The surface that this nanobody covered, on a copper chaperone from Xanthocytophaga, consisted of a helical stretch and a neighbouring strand that ran out into a loop.

The target sequence: MTITTTQNDILIFRTNIRNKKDLLTITPVLNADTRILHWNIAQDDTDRVLRVKSNSSVLYPQDIIFLLREAGFFCEELPD

The starting nanobody: QVQLVESGGGLVQAGASLRLSCAASGSFSWDDVIIMGWYRQAPGKQRELVAAIEGDSDEINYADSVKGRFTISRDRAKNMVYLQMNSLKPEDTAVYYCNFLAQSSSIIPFSWGQGTQVTVSS

The predicted pose of the binder on its target:
């Protein structure tokens, strides 16, 4: 995807993050990456959608996919 | 709105102690907290988890590099979280942040504050 320089670069993913154990595992992983300005997980979504707002034009979907898969989670980009 | 403010950092010699504080204000409630933790970021490195308290169980976890030297604690009545840092090493030099994950209809970590600088000289 073409990267813009705006602060509204939002990446959207389907995940299998389900419960408190999963959150305890993934939170320090996502919080370690300072290219991530903001993230959230929709709690009532069947796809458990992860939204990631970037503060950098060099954060790509594959970076987030890598972070989640290394932590043991399913993650695939959702086109919007 | 919840605001977190870190304090207590400083310049100290190796072997010294410091106590960091994190004050939560605004509409903060411990009943909403999934996890509360201290993170640190040294120049040129990623931010890493140092210590965490689970909101409902009081289970505590430490990074291996700080076990036995650092102690996380909280004062529920004052909405304070502390990090007691003993036997400080130059490797502990970093900006320290507190952050928490709140329970809601969407799971959102709290925004990062300015942090507090800890510098440990040899």
């Amino acid at each position: 995807m073409t990267i813009t320089t705006t602060q509204n670069d939002i990446l959207i993913f389907r995940t299998n993050i389900r419960n408190k154990k999963d959150l305890l595992t993934i939170t320090p992983v996502l919080n370690a990456d300072t290219r991530i300005l903001h993230w959230n997980i929709a709690q009532d979504d069947t796809d458990r959608v992860l939204r990631v707002k970037s503060n950098s034009s060099v954060l790509y979907p594959q970076d987030i996919i890598f972070l989640l898969r290394e932590a043991g989670f399913f993650c695939e980009e959702l086109p919007d | 709105q919840v605001q977190l403010v870190e304090s207590g950092g400083g310049l100290v010699q190796a072997g010294a102690s410091l106590r960091l504080s994190c004050a939560a204000s605004g509409s903060f409630s411990w009943d909403d907290v999934i996890i509360m933790g201290w993170y640190r970021q040294a120049p040129g490195k990623q931010r890493e988890l140092v210590a965490a308290i689970e909101g409902d169980s009081d289970e505590i976890n430490y990074a291996d590099s700080v076990k036995g030297r650092f102690t996380i604690s909280r004062d529920r009545a004052k909405n304070m979280v502390y990090l007691q840092m003993n036997s400080l090493k130059p490797e502990d030099t970093a900006v320290y942040y507190c952050n928490f994950l709140a329970q809601s209809s969407s799971i959102i970590p709290f925004s990062w504050g300015q942090g507090t600088q800890v510098t440990v000289s040899s």

Numbering ran sequentially along each chain, without an antibody scheme. The target's helical side offered K20, L23, L24, T27, P28 and N31, its strand H38 to A42, and the loop Q43 and D44. Every structure and every shift in binding described here was a computer prediction, not a laboratory observation. Each variant was built on the best design so far, the reference, and compared with it. Changes always refer to the nanobody, and the residues they touched belong to the target.

We begin in CDR3 with P109E, at a proline that rested on the target's W39. The variant ranked better and became the reference. The glutamate only grazed W39 and N40, but nanobody residues Q103 and S106 gained hydrogen bonds to Q43, and the backbone bond with I41 passed from I107 to I108. Removing the rigid proline probably let the loop settle differently along the strand.

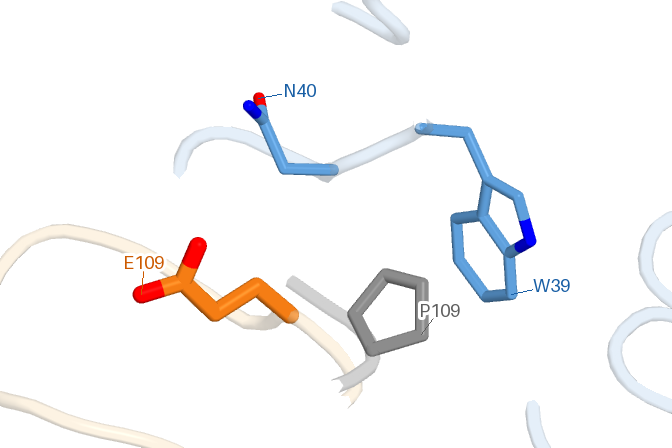
P109E beside target W39 and N40, with the old binder laid onto the new pose, the old side chain gray, the new one orange and target residues blue. These views use one predicted model apiece and draw its polar contacts as dashes; the discussion ignores those that don't recur across predictions.

G55R+S105P+F110L altered a CDR2 glycine without a lasting contact, a serine that brushed Q43 and D44, and a phenylalanine lying on H38 and W39. The ranking hardly moved. Leucine kept both partners, arginine found none, and proline skimmed Q43. The nanobody's E54 gained a salt bridge to K20, perhaps offsetting packing lost by its I34 and L49.

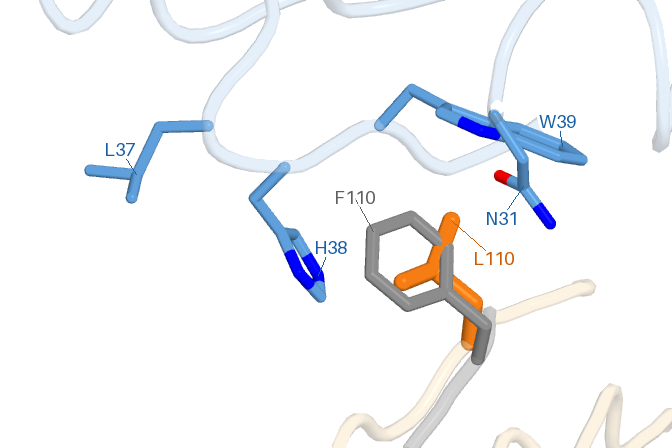
F110L with target N31, L37, H38 and W39.

S106Y replaced a CDR3 serine whose backbone was hydrogen-bonded to that of Q43. The predicted effect was neutral. Tyrosine kept the bond, as one might expect of a contact that needs no particular side chain.

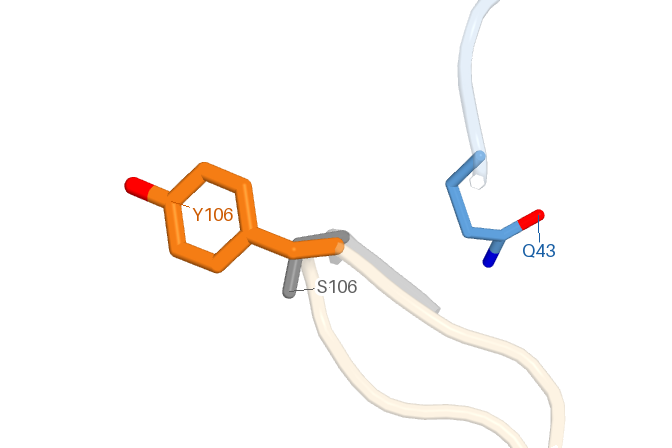
S106Y next to target Q43.

In E54W+I107H+I108T, the old glutamate lay against L24, I107 against N40, and I108 against Q43 while pairing with the I41 backbone. The calculation strongly disfavored this variant. No reliable pose emerged, so there were no new contacts to say which change was responsible.

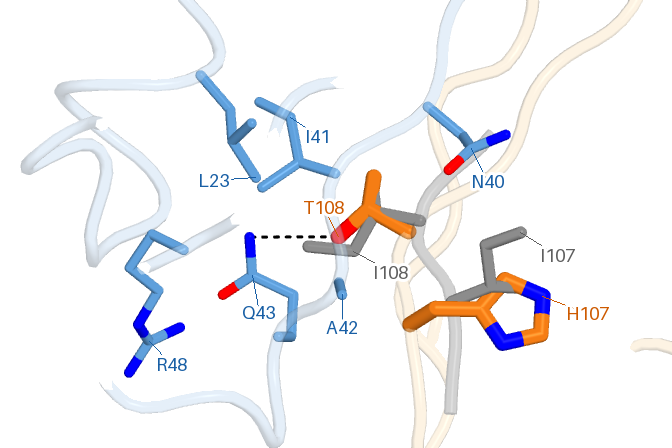
I108T and I107H with target L23, N40, I41, A42, Q43 and R48.

L101V+I107R+F110L changed three CDR3 residues: the leucine nestled against L23, T27 and W39, the isoleucine on N40, and the phenylalanine on H38 and W39. It ranked about level with the reference. Valine only grazed T27, and L110 kept the old partners. Arginine hydrogen-bonded to N40 but approached the target's like-charged R51, so gains and losses may have cancelled.

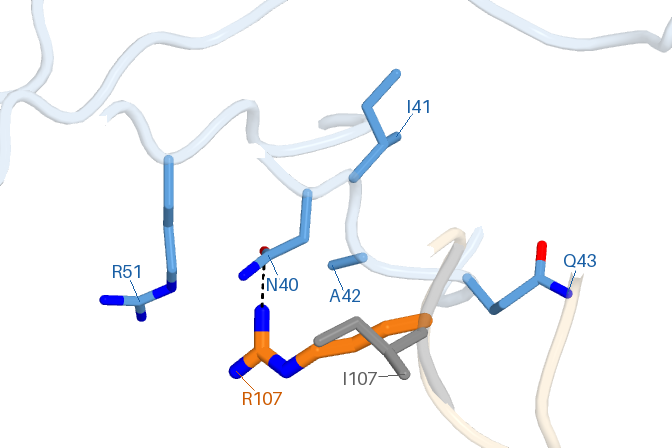
I107R among target N40, I41, A42, Q43 and R51.

S104W+I107N+E109L removed a serine with a backbone hydrogen bond to Q43, the isoleucine on N40, and the glutamate lightly touching W39 and N40. The modelled interface deteriorated sharply. Tryptophan found no partner, the other two made only faint contacts, and the nanobody's L101 lost L23. Together the changes seemed to loosen CDR3.

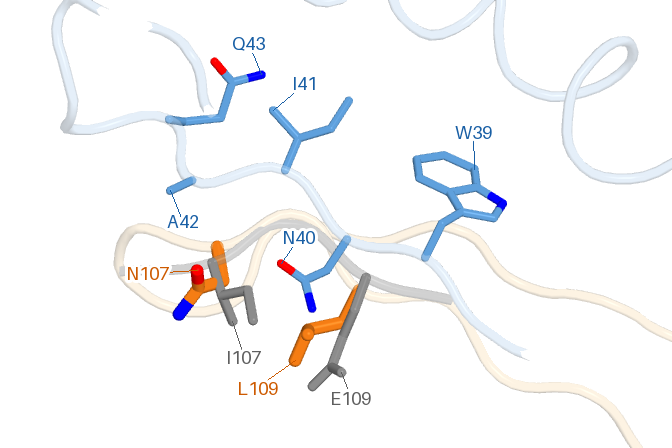
I107N and E109L along target residues W39 to Q43.

G55S+D56L+S104T involved the contact-free glycine, a CDR2 aspartate salt-bridged to K20, and the serine bonded to Q43. This combination was expected to hurt. Leucine, being uncharged, could not keep the salt bridge and merely brushed K20, while neither S55 nor T104 held a contact. Either lost polar interaction could have mattered.

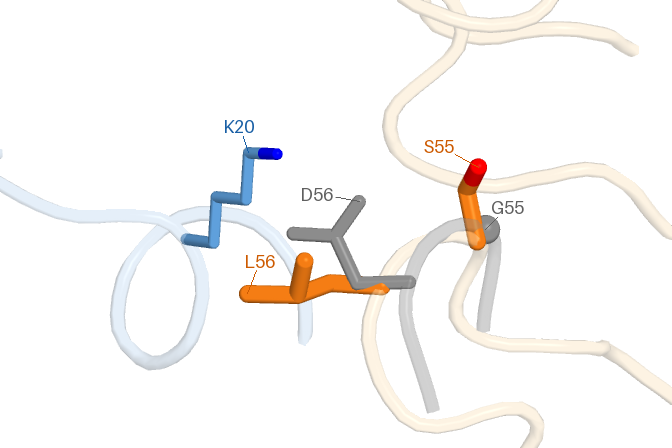
D56L and G55S near target K20.

I34Y+Q103T+S104N took a CDR1 isoleucine lying on K20 and L23, along with two CDR3 residues hydrogen-bonded to Q43. The variant ranked worse. Tyrosine kept the packing and bonded to Q43 itself, but T103 and N104 lost their bonds. In the framework, R47 lost its hydrogen bond to the N31 backbone and L49 left P28, suggesting that the nanobody had shifted.

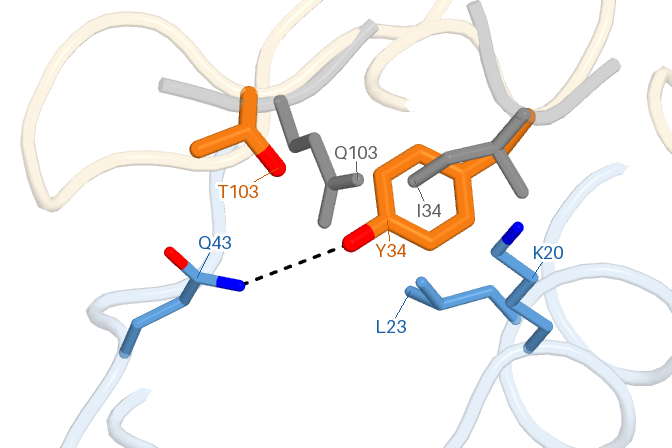
I34Y and Q103T with target K20, L23 and Q43.

I34F changed only that isoleucine on K20 and L23. The predicted effect was strongly negative. Phenylalanine touched the same residues, yet the bond from the nanobody's R47 to N31 again disappeared. An aromatic ring here may disturb how the framework sits, although the contacts did not explain the size of the penalty.

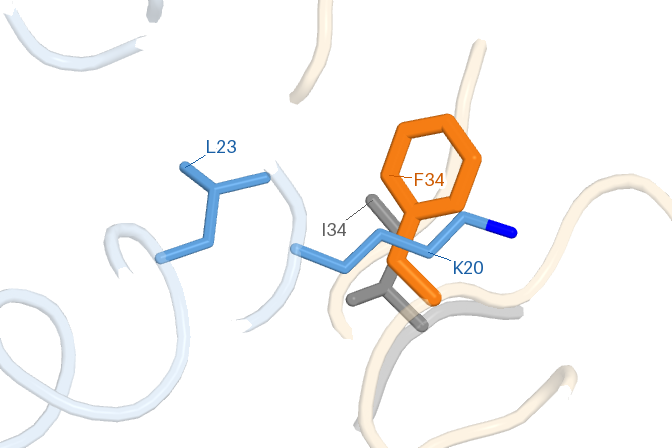
I34F against target K20 and L23.

D56N+L101P+S105V replaced the aspartate paired with K20, the leucine on L23, T27 and W39, and the serine near Q43 and D44. It ranked far worse, and the model could not place it with confidence. The lost charge and a proline constraining CDR3 were both plausible causes, but neither was isolated.

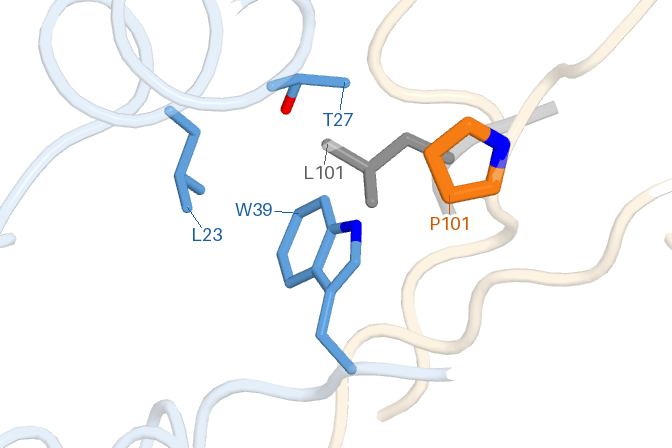
L101P with target L23, T27 and W39.

I108L swapped one isomer for another at the residue that paired with the I41 backbone and leaned on Q43. The calculation disfavored it. Leucine kept both interactions and even reached L23, so the contacts did not account for the result.

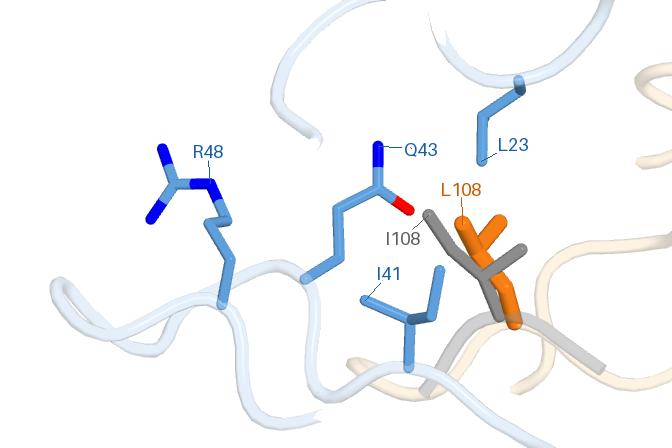
I108L among target L23, I41, Q43 and R48.

I35V shortened a CDR1 side chain that covered L24 and T27. The calculation was essentially indifferent. Valine retained L24 but not T27, and the nanobody's I34, L101 and I107 each lost a contact, so some of this packing was apparently dispensable.

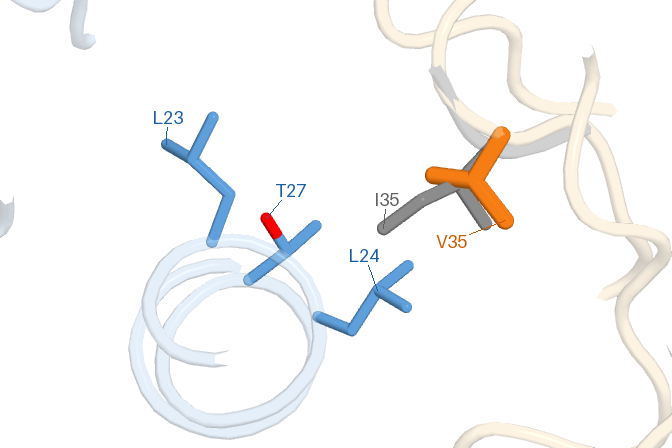
I35V facing target L23, L24 and T27.

M36I changed the adjacent CDR1 residue, which had no persistent contact with the target. The predicted effect was positive, and this variant became the reference. Isoleucine made no contact either, and the nanobody's D56 lost some packing against K20. The contacts offered no explanation, though a β-branched residue might better support the neighbours facing the helix.

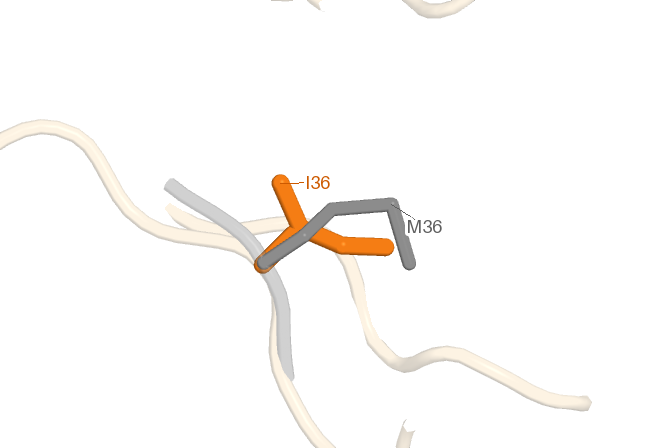
M36I, with no target residue close enough to be drawn.

N99R put a long, charged side chain at the base of CDR3, where asparagine had just reached the target's N31. It was expected to hurt badly. No trustworthy pose was found; arginine may have been too large for a spot where the framework also met N31.

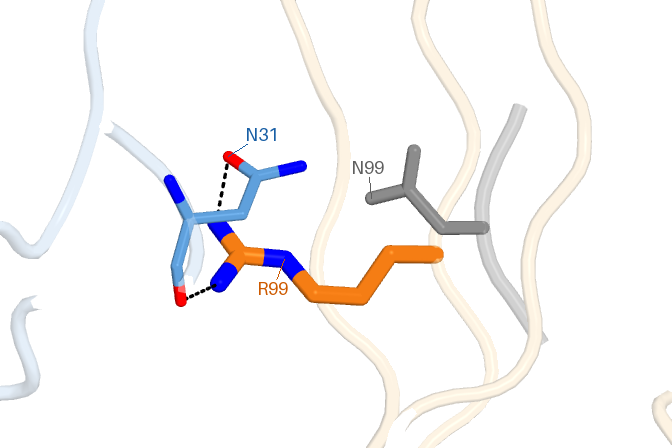
N99R beside target N31.

L101V returned on its own, trimming the leucine that now lay on L23 and W39. This time the modelled interface deteriorated. Valine only skimmed T27 and N31, and the nanobody's S104 lost its bond to Q43, although N99 gained one to N31. Valine was probably too short to bridge helix and strand, a cost that the accompanying changes or the different reference may have masked earlier.

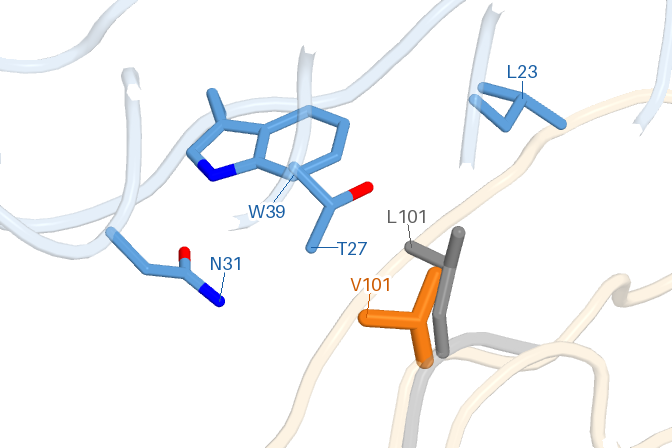
L101V with target L23, T27, N31 and W39.

I107H+I108V+E109L rewrote the stretch along the strand, where I107 had light contacts, I108 paired with I41 and leaned on Q43, and E109 now hydrogen-bonded to H38. The variant ranked much worse. Histidine stayed loosely in touch, but V108 and L109 held nothing, and the nanobody's F110 lost H38. The loop appeared to have lost its strand pairing.

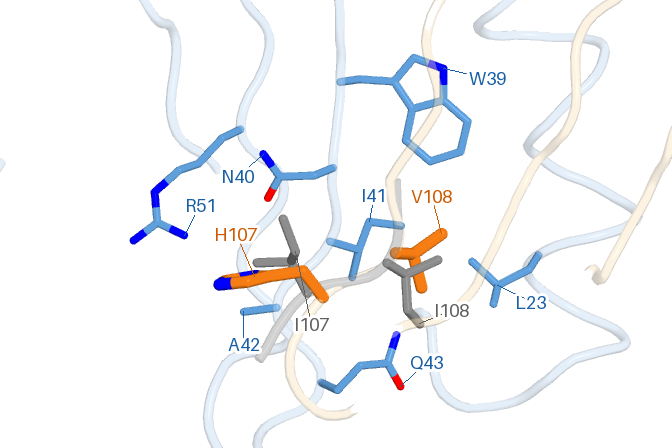
I107H and I108V near target L23, residues W39 to Q43, and R51.

E54D+I108A+F110P altered the glutamate on L24, the isoleucine at I41 and Q43, and the phenylalanine on H38 and W39. The modelled interface improved greatly, making this the reference. D54 formed a salt bridge with K20, alanine kept the backbone bond to I41, and proline rested on W39. The nanobody's N99 gained a hydrogen bond to N31 and E109 settled against N40, while S104 lost its bond to Q43. A second aspartate at the lysine and a less bulky CDR3 may both have helped, but no variant separated them.

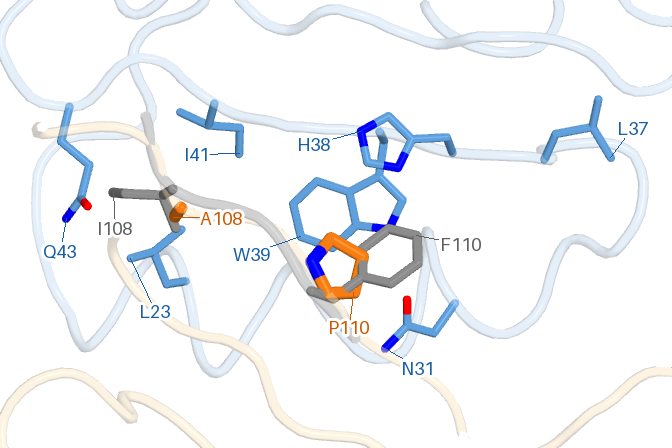
I108A and F110P with target L23, N31, L37, H38, W39, I41 and Q43.

That design, carrying M36I+E54D+I108A+P109E+F110P, was the best overall. It ranked far better than the start, and its interface was predicted with confidence.

Its sequence: QVQLVESGGGLVQAGASLRLSCAASGSFSWDDVIIIGWYRQAPGKQRELVAAIDGDSDEINYADSVKGRFTISRDRAKNMVYLQMNSLKPEDTAVYYCNFLAQSSSIAEPSWGQGTQVTVSS

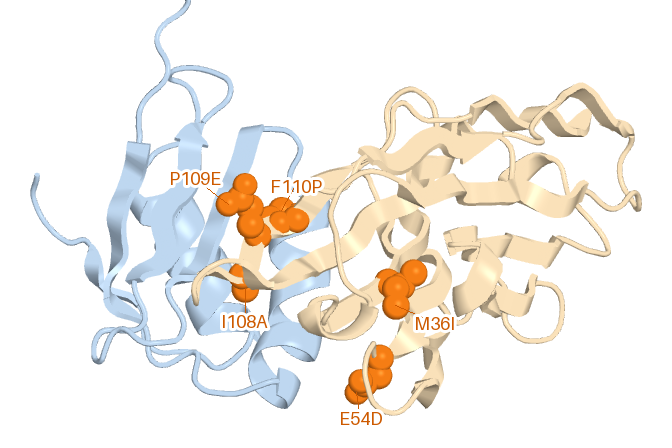
The whole final complex, with the target pale blue, the binder pale orange and side chains that differ from the start as orange spheres.

So what did this target want? On the helical side, the predictions favored aspartates at nanobody positions 54 and 56 facing K20, aliphatic side chains at 34 and 35 over L23 and L24, and isoleucine behind them at 36. The target's N31 was held by hydrogen bonds from the nanobody's Y39, R47 and N99, with W112 alongside. Leucine at 101 spanned L23 and W39.

Along the strand, they favored a CDR3 whose backbone paired with Q43 and I41 through positions 106 and 108. Serine and tyrosine both served at 106, and the best design had alanine at 108, glutamate at 109 bonded to H38, and proline at 110 on W39.

The single changes they argued against were phenylalanine at 34, arginine at 99, valine at 101 and leucine at 108. Variants that removed the charge at 56 or put leucine at 109 were also disfavored, though always in company with other changes.